Biochemist: The target is an alpha/beta family hydrolase from Halomonas, and the binder is a nanobody. It covers a patch where helix ends meet loops, a mix of small greasy residues and charged ones. These are the two starting chains, each numbered sequentially from its first residue rather than by an antibody scheme.

Target: MVEELSRWCDILTHPHGGTPWLGGKSMGGRVASLLAAREKAAGLVLCGYPFHPPRRPDRLRLAHWPDIDCPTLVVQGSRDPFGTREEVEAYSLGERACVHWLEDGDHDWKPRRRSGRTQAKLIEEGAAAIAAFMKAHRVPQ

Starting nanobody: DVQLQASGGGSVQAGGSLRLSCVASQNISSFSSVGWYRQVPGSQRERVALIRRDDNIYAGSVEGRFTISRDNAKNSIYLQMNNLKPEDSAVYYCRANNDDAYWGQGTQVTVSS

Structure prediction before any mutation:
């Protein structure tokens, strides 16, 4: 489940010469965002972006974000200790970035049992959000 | 730690030109990107121009009027600003990014009509 989504969000270098989409889970997403800040990308998809180390909200990993110049989607669990909904909604992520919140999800998109949700449903929701985002920002060759 | 010293601001009439300079304390070839941002009081900092590895990016409002350049031998980043308009008035900050981001102290540009 999480492994499937991680493969979907892995960094992609597109071999047929078009501008690539980049992405990744957690620290792989941070690597993808650093690359998107240095090079042209068609878009950037970040699954569980590690905005800061857990319990260290003062150590933000956003210094390179002003250099990103592509559509950016963050798919984030609302209870992710690397960046909760409350924390992230106060950040300035830029005009081309948006966040899709997976209600009650943690860093692995796993909700608490009492939420009435399942990890499988949150993964389905995240995958649908990514597919819709990529379709909406498809760049002609 | 990297220090950036911005200069070249001032007052100019609309239609005029200014050249901003930014001198880095270390070799600028080591930065993954270098650029200029500007800020009007009460607003967020706006990207004006950026040099990346494979492209240069300009804000739509300055394209065709502003030119960013770098001179690695002089550890310097420049912003040539032509045909200035009153809406270009702002504090201009140079920025350099590698693993960390570094900002200059800013230089004021004031364009009068």
């Amino acid at each position: 489940m999480v492994e499937e989504l991680s493969r979907w969000c892995d960094i992609l270098t597109h071999p047929h010469g078009g501008t690539p989409w980049l992405g990744g889970k957690s620290m792989g997403g941070r690597v993808a965002s650093l690359l998107a800040a240095r090079e042209k990308a068609a878009g950037l998809v970040l699954c569980g972006y590690p905005f800061h180390p857990p319990r260290r909200p003062d150590r933000l990993r956003l210094a390179h974000w002003p250099d990103i110049d592509c559509p950016t989607l963050v798919v984030q669990g609302s209870r992710d200790p690397f960046g909760t909904r409350e924390e992230v909604e106060a950040y300035s992520l830029g005009e081309r970035a948006c966040v899709h919140w997976l209600e009650d999800g943690d860093h692995d998109w796993k909700p608490r049992r009492r939420s009435g949700r399942t990890q499988a449903k949150l993964i389905e929701e995240g995958a649908a959000a990514i597919a819709a985002f990529m379709k909406a920002h498809r760049v002609p060759q | 730690d990297v220090q950036l010293q911005a200069s070249g601001g001032g007052s100019v009439q609309a239609g005029g030109s200014l050249r901003l300079s930014c001198v880095a304390s270390q070799n600028i070839s080591s930065f993954s990107s270098v650029g200029w941002y500007r800020q009007v009081p009460g607003s967020q900092r706006e990207r004006v121009a950026l040099i990346r590895r494979d492209d240069n990016i300009y804000a739509g409002s300055v394209e065709g009027r502003f030119t960013i350049s770098r001179d690695n031998a002089k550890n310097s980043i420049y912003l040539q600003m032509n045909n200035l308009k009153p809406e270009d008035s702002a504090v201009y900050y140079c920025r350099a990014n590698n693993d960390d981001a570094y900002w200059g102290q800013g230089t004021q540009v004031t364009v009068s009509s």

What does the nanobody meet on that patch?

Structural biologist: On the target, one stretch runs from R30 through L34, A36, A37 and R38 to E39 and K40. A second runs from A63 and H64 through P66 and D67 to I68 and D69, with S92 off to the side. Acidic D67 sits at the heart of it. The nanobody's S33 and N97 hydrogen-bond to D67, R95 forms a salt bridge with it, and L50 lies against it. R47 pairs with the target's D69, which I57 also touches, while R53 pairs with E39. Everything here, poses and rankings alike, is computed; nothing has been measured in a lab.

Biochemist: Start with CDR1. S32 rests on the target's R38. What does S32N do?

Structural biologist: It ranks about level with the starting design, so the template stays as it is. N32 sits against R38 just as S32 did. Both side chains are small, polar and uncharged, which probably explains why so little changes.

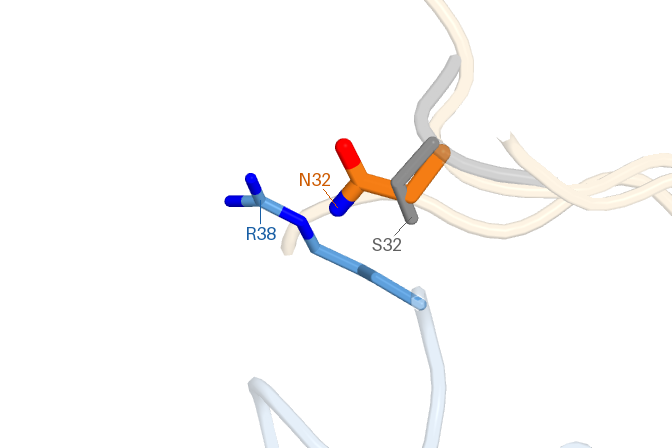
Close-up of S32N, with the old side chain in gray, the new one in orange and the target's R38 in blue. Dashes in these pictures mark polar contacts in a single prediction; some don't hold up in repeat predictions, and the text doesn't count them.

Biochemist: Next, CDR2. D55 lies at the edge, only grazing the target's K40. How does D55W fare?

Structural biologist: It is a far poorer predicted binder, and the template is unchanged. The model doesn't place W55 reliably, so the contacts can't say what goes wrong. One likely factor is charge: tryptophan gives up an acid that sits near a lysine.

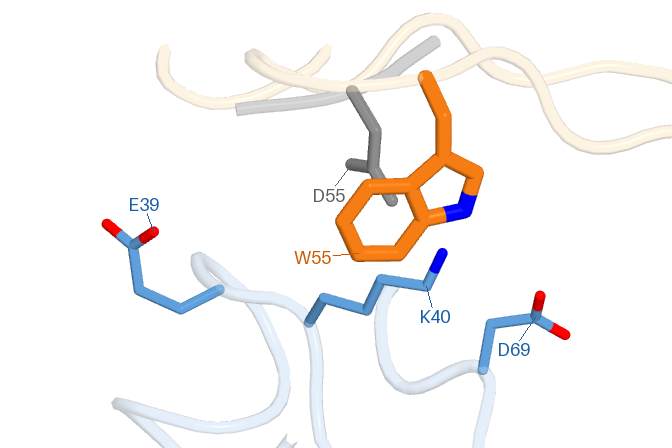
Close-up of D55W beside the target's E39, K40 and D69.

Biochemist: Back to position 32, still on the starting design. What about S32T?

Structural biologist: No real change is predicted, and the template stays put. T32 keeps the contact with the target's R38. Threonine retains serine's hydroxyl and adds only a methyl, so a similar result seems reasonable.

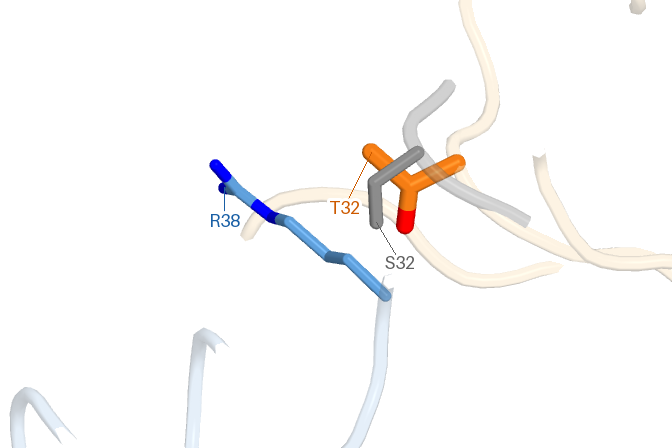
Close-up of S32T against the target's R38.

Biochemist: Now three swaps at once: L50N/D54Y/N97W. In the template, L50 lies on the target's D67, D54 sits close to E39 with the same negative charge, and N97 hydrogen-bonds to D67.

Structural biologist: The trio is expected to be a far weaker binder, and it is not carried forward. None of the three new side chains has a reliable position in the model. A plausible reading is that the trio disturbs the contacts around D67, but the design can't tell us which swap does the harm.

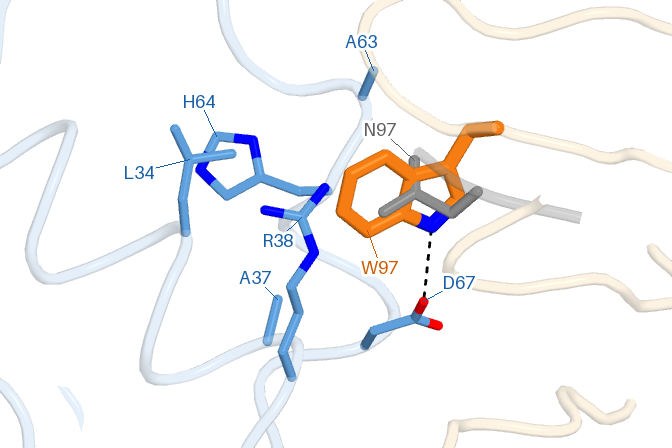
Close-up of the N97W part of the triple swap, with the target's L34, A37, R38, A63, H64 and D67.

Biochemist: Take position 97 alone, then. What does N97S do in CDR3?

Structural biologist: It ranks better than the starting design and becomes the new template. S97 still hydrogen-bonds to the target's D67, as N97 did, so the listed contacts don't show where the gain comes from. Perhaps the smaller side chain simply fits more easily while staying polar.

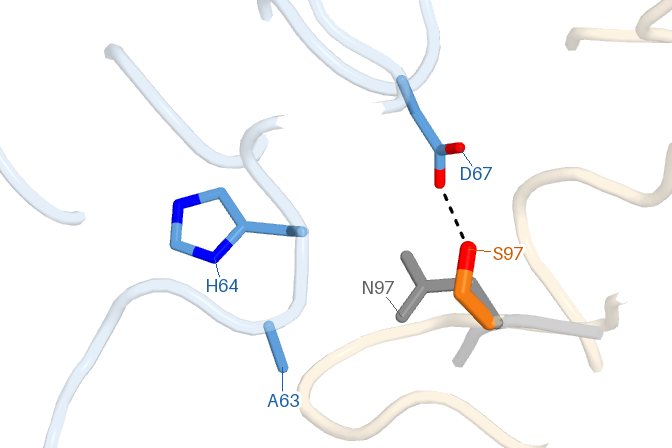
Close-up of N97S near the target's A63, H64 and D67.

Biochemist: With S97 in place, try D99E, also in CDR3. D99 only skims the target's R30, L34 and A63.

Structural biologist: That brings another predicted gain, so E99 joins S97 in the template. E99 now rests properly against the target's L34. Glutamate has the same charge as aspartate but is one carbon longer, and that extra reach is the likely reason.

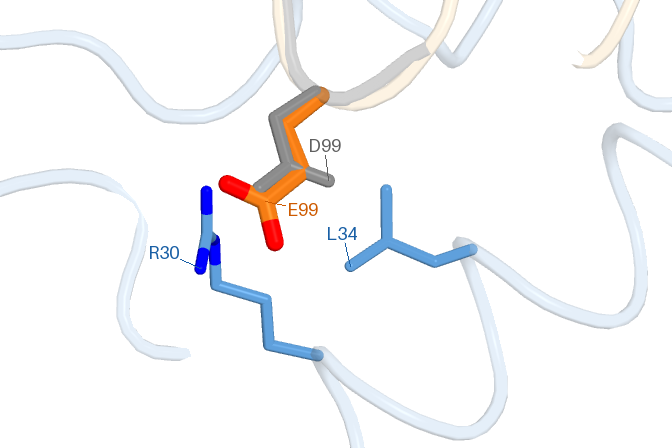
Close-up of D99E with the target's R30 and L34.

Biochemist: R53 in CDR2 has a salt bridge with the target's E39, yet it also sits near the positive charge of R38. What happens with R53V?

Structural biologist: The design comes out about even with the template, which therefore keeps R53. The salt bridge goes, but V53 lies against both R38 and E39, and the backbone hydrogen bond between position 53 and R38 survives. Nearby, S33 trades its hydrogen bond to D67 for one to the backbone of A37, and D54 now touches K40. Losing the attraction to E39 may be offset by losing the repulsion from R38.

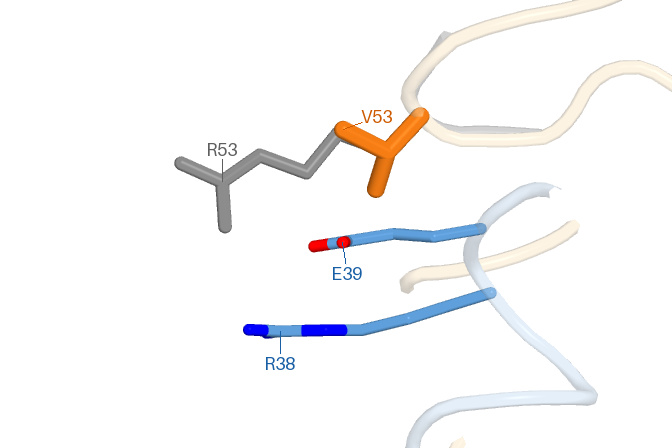
Close-up of R53V with the target's R38 and E39.

Biochemist: Next is I57T, at the end of CDR2, where I57 lies against the target's D69.

Structural biologist: This one ranks far worse, and I57 stays. T57 still touches D69, and S33 even gains a contact with D67, so the contact list doesn't account for so large a drop. Threonine is smaller and more polar than isoleucine, and lost greasy bulk is a reasonable suspect.

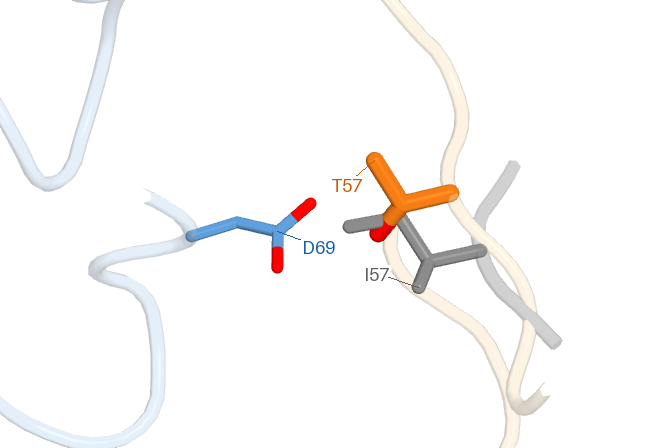
Close-up of I57T beside the target's D69.

Biochemist: Now L50N by itself, on the template with S97 and E99. L50 lies against the target's D67.

Structural biologist: It is a poorer predicted binder, so L50 remains. N50 does make a hydrogen bond to D67, but the leucine's packing there is gone, and A101 loses its contact with A63. The new polar contact apparently doesn't make up for the lost greasy surface.

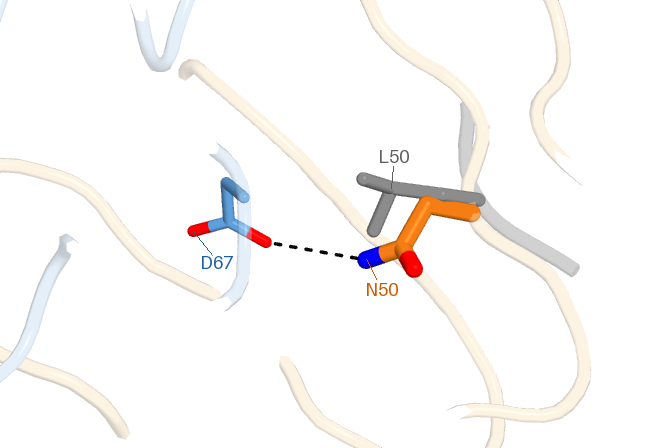
Close-up of L50N at the target's D67.

Biochemist: Another trio, on the same template: S32N/R53V/N98D. The first two we have seen singly. N98 is in CDR3 and just brushes the target's L34 and H64.

Structural biologist: Together they rank better, and all three enter the template, alongside S97 and E99. N32 stays on R38. V53 again swaps the salt bridge with E39 for packing on R38 and E39, and keeps its backbone bond to R38. D98 brushes the same two residues as N98. Around them, S33 gains packing on D67, Y37 gains a hydrogen bond to D67, and D54 reaches K40. S32N and R53V were each roughly neutral alone, though on earlier templates, and N98D has no solo test. The gain therefore belongs to the set, and the contacts don't divide it up.

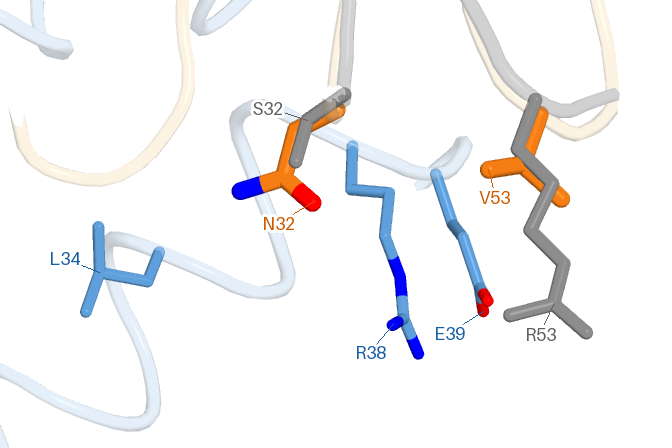
Close-up of the S32N and R53V parts of the triple swap, with the target's L34, R38 and E39.

Biochemist: Does the new template change the answer for L50N?

Structural biologist: No: the swap is again expected to be a weaker binder, and L50 is kept. As before, N50 exchanges packing on the target's D67 for a hydrogen bond to it. This time Y37 loses its hydrogen bonds to D67 and to the backbone of P66, and R47 no longer packs on D69. Again, a polar side chain seems a poor stand-in for a greasy one here.

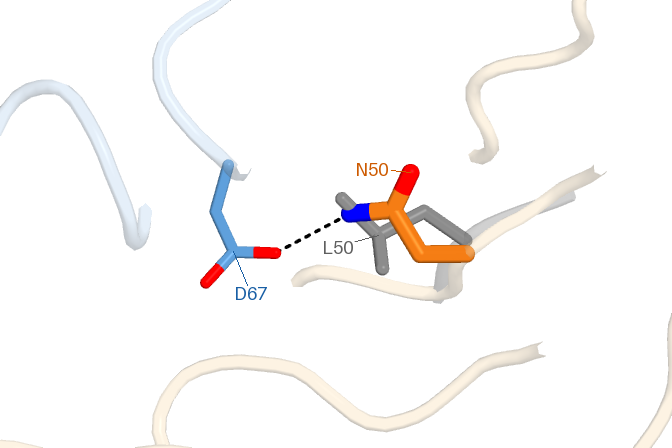
Close-up of L50N on the newer template, with the target's D67.

Biochemist: The neighborhood is acidic, so what about a positive charge there, L50R?

Structural biologist: A large predicted loss; the template doesn't change. On paper R50 looks busy: a salt bridge with the target's D69, hydrogen bonds to the backbone of A37 and D67, and packing on D67. But Y37 loses its contacts with P66 and D67. The likely lesson is that the arginine's bulk and charge cost more in displaced neighbors than its new bonds return.

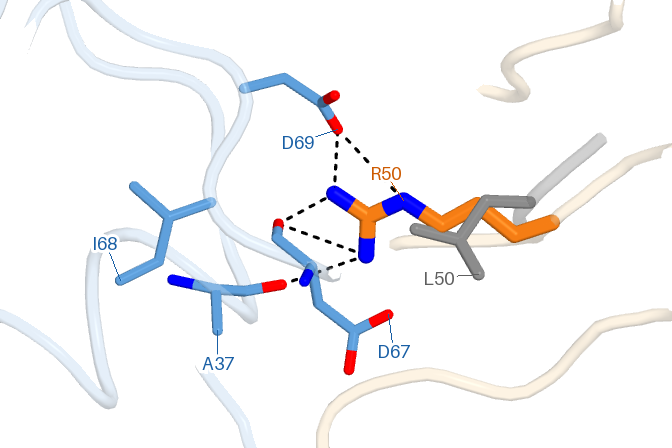
Close-up of L50R with the target's A37, D67, I68 and D69.

Biochemist: And I57T on this template?

Structural biologist: It ranks far worse here too, so I57 stays. T57 now only grazes the target's D69, where I57 lay firmly against it. That fits the idea that the smaller, more polar side chain covers too little.

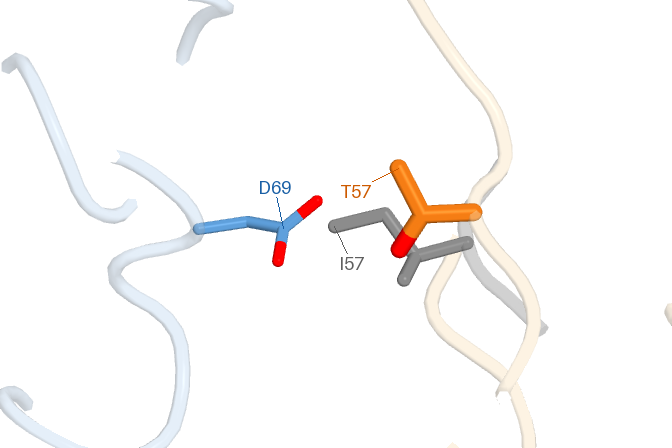
Close-up of I57T on the newer template, with the target's D69.

Biochemist: S33 hydrogen-bonds to the target's D67 and also packs on it. What if the hydroxyl goes, with S33A?

Structural biologist: The prediction hardly moves, and the template keeps S33. A33 still packs on D67, but the hydrogen bond is lost, as is the one from Y37. Other nanobody residues, R95 and S97 among them, still hold D67, which may be why the loss is tolerated.

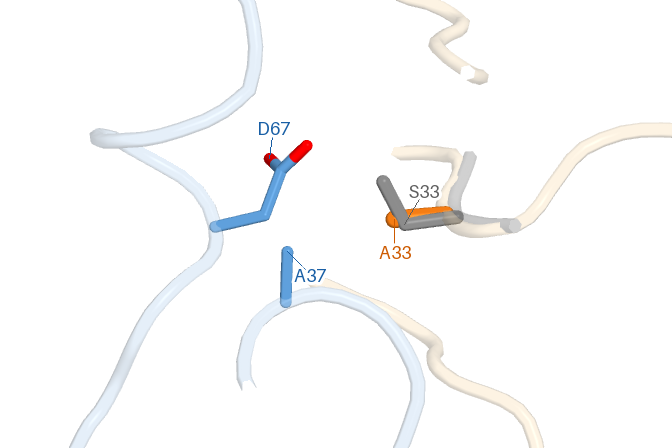
Close-up of S33A with the target's A37 and D67.

Biochemist: One more in CDR3: A101Y. A101 is a small residue set against the target's A63.

Structural biologist: It is a far poorer predicted binder, and A101 stays. Y101 touches both A63 and H64, and Q44 regains a hydrogen bond to S92. Yet S33 loses its packing on D67, and V53 comes away from R38 and E39. The large ring probably crowds a spot that suits a small side chain.

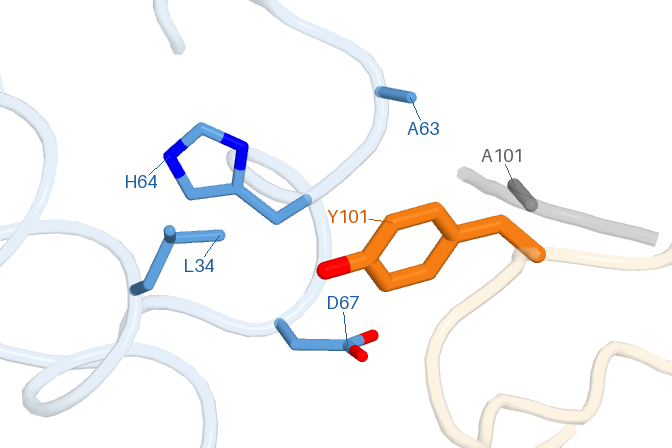
Close-up of A101Y with the target's L34, A63, H64 and D67.

Biochemist: So where does that leave the template?

Structural biologist: The overall best is the design carrying S32N, R53V, N97S, N98D and D99E. It ranks far better than the starting nanobody, and its interface is modelled with confidence.

Final nanobody: DVQLQASGGGSVQAGGSLRLSCVASQNISSFNSVGWYRQVPGSQRERVALIRVDDNIYAGSVEGRFTISRDNAKNSIYLQMNNLKPEDSAVYYCRASDEDAYWGQGTQVTVSS

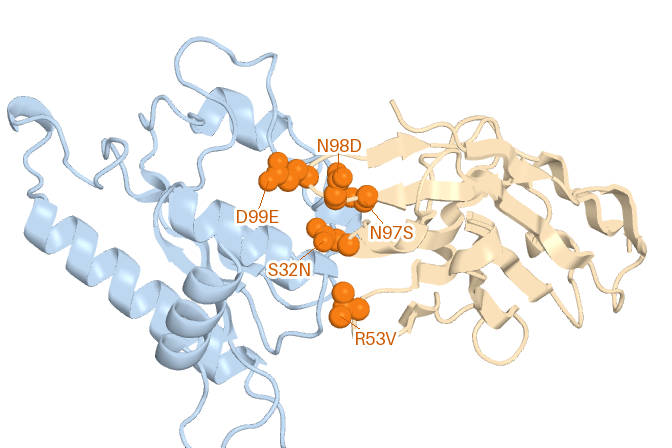
The whole final complex, with the target in pale blue, the binder in pale orange and the side chains that differ from the start as orange spheres.

Biochemist: What, then, does this target want from a binder?

Structural biologist: The predictions favor greasy side chains at two CDR2 positions. L50, over the target's D67, outranks asparagine on two templates and arginine on one. I57, by D69, outranks threonine both times. A new hydrogen bond or salt bridge is no guarantee of a gain if packing or neighboring contacts are lost.

In CDR3, they favor a small polar residue at 97, where serine beats asparagine, a glutamate at 99 to reach L34, and a small alanine at 101. Tryptophan at 97 appears only within a failed trio, so its own effect is unknown.

Position 32 tolerates serine, threonine or asparagine against R38, and 33 seems able to do without its hydroxyl. Valine at 53 is about as good as arginine alone and sits in a winning trio, as does D98, whose own share is unclear. D55 is best not replaced by tryptophan.

R47, R52 and R95 were never varied, but their contacts argue for keeping them: R47 pairs with D69, R95 pairs with D67, and R52 hydrogen-bonds to the backbone of A36 and D67. The things to avoid are polar or charged replacements for L50, a trimmed I57 and a bulky ring at 101.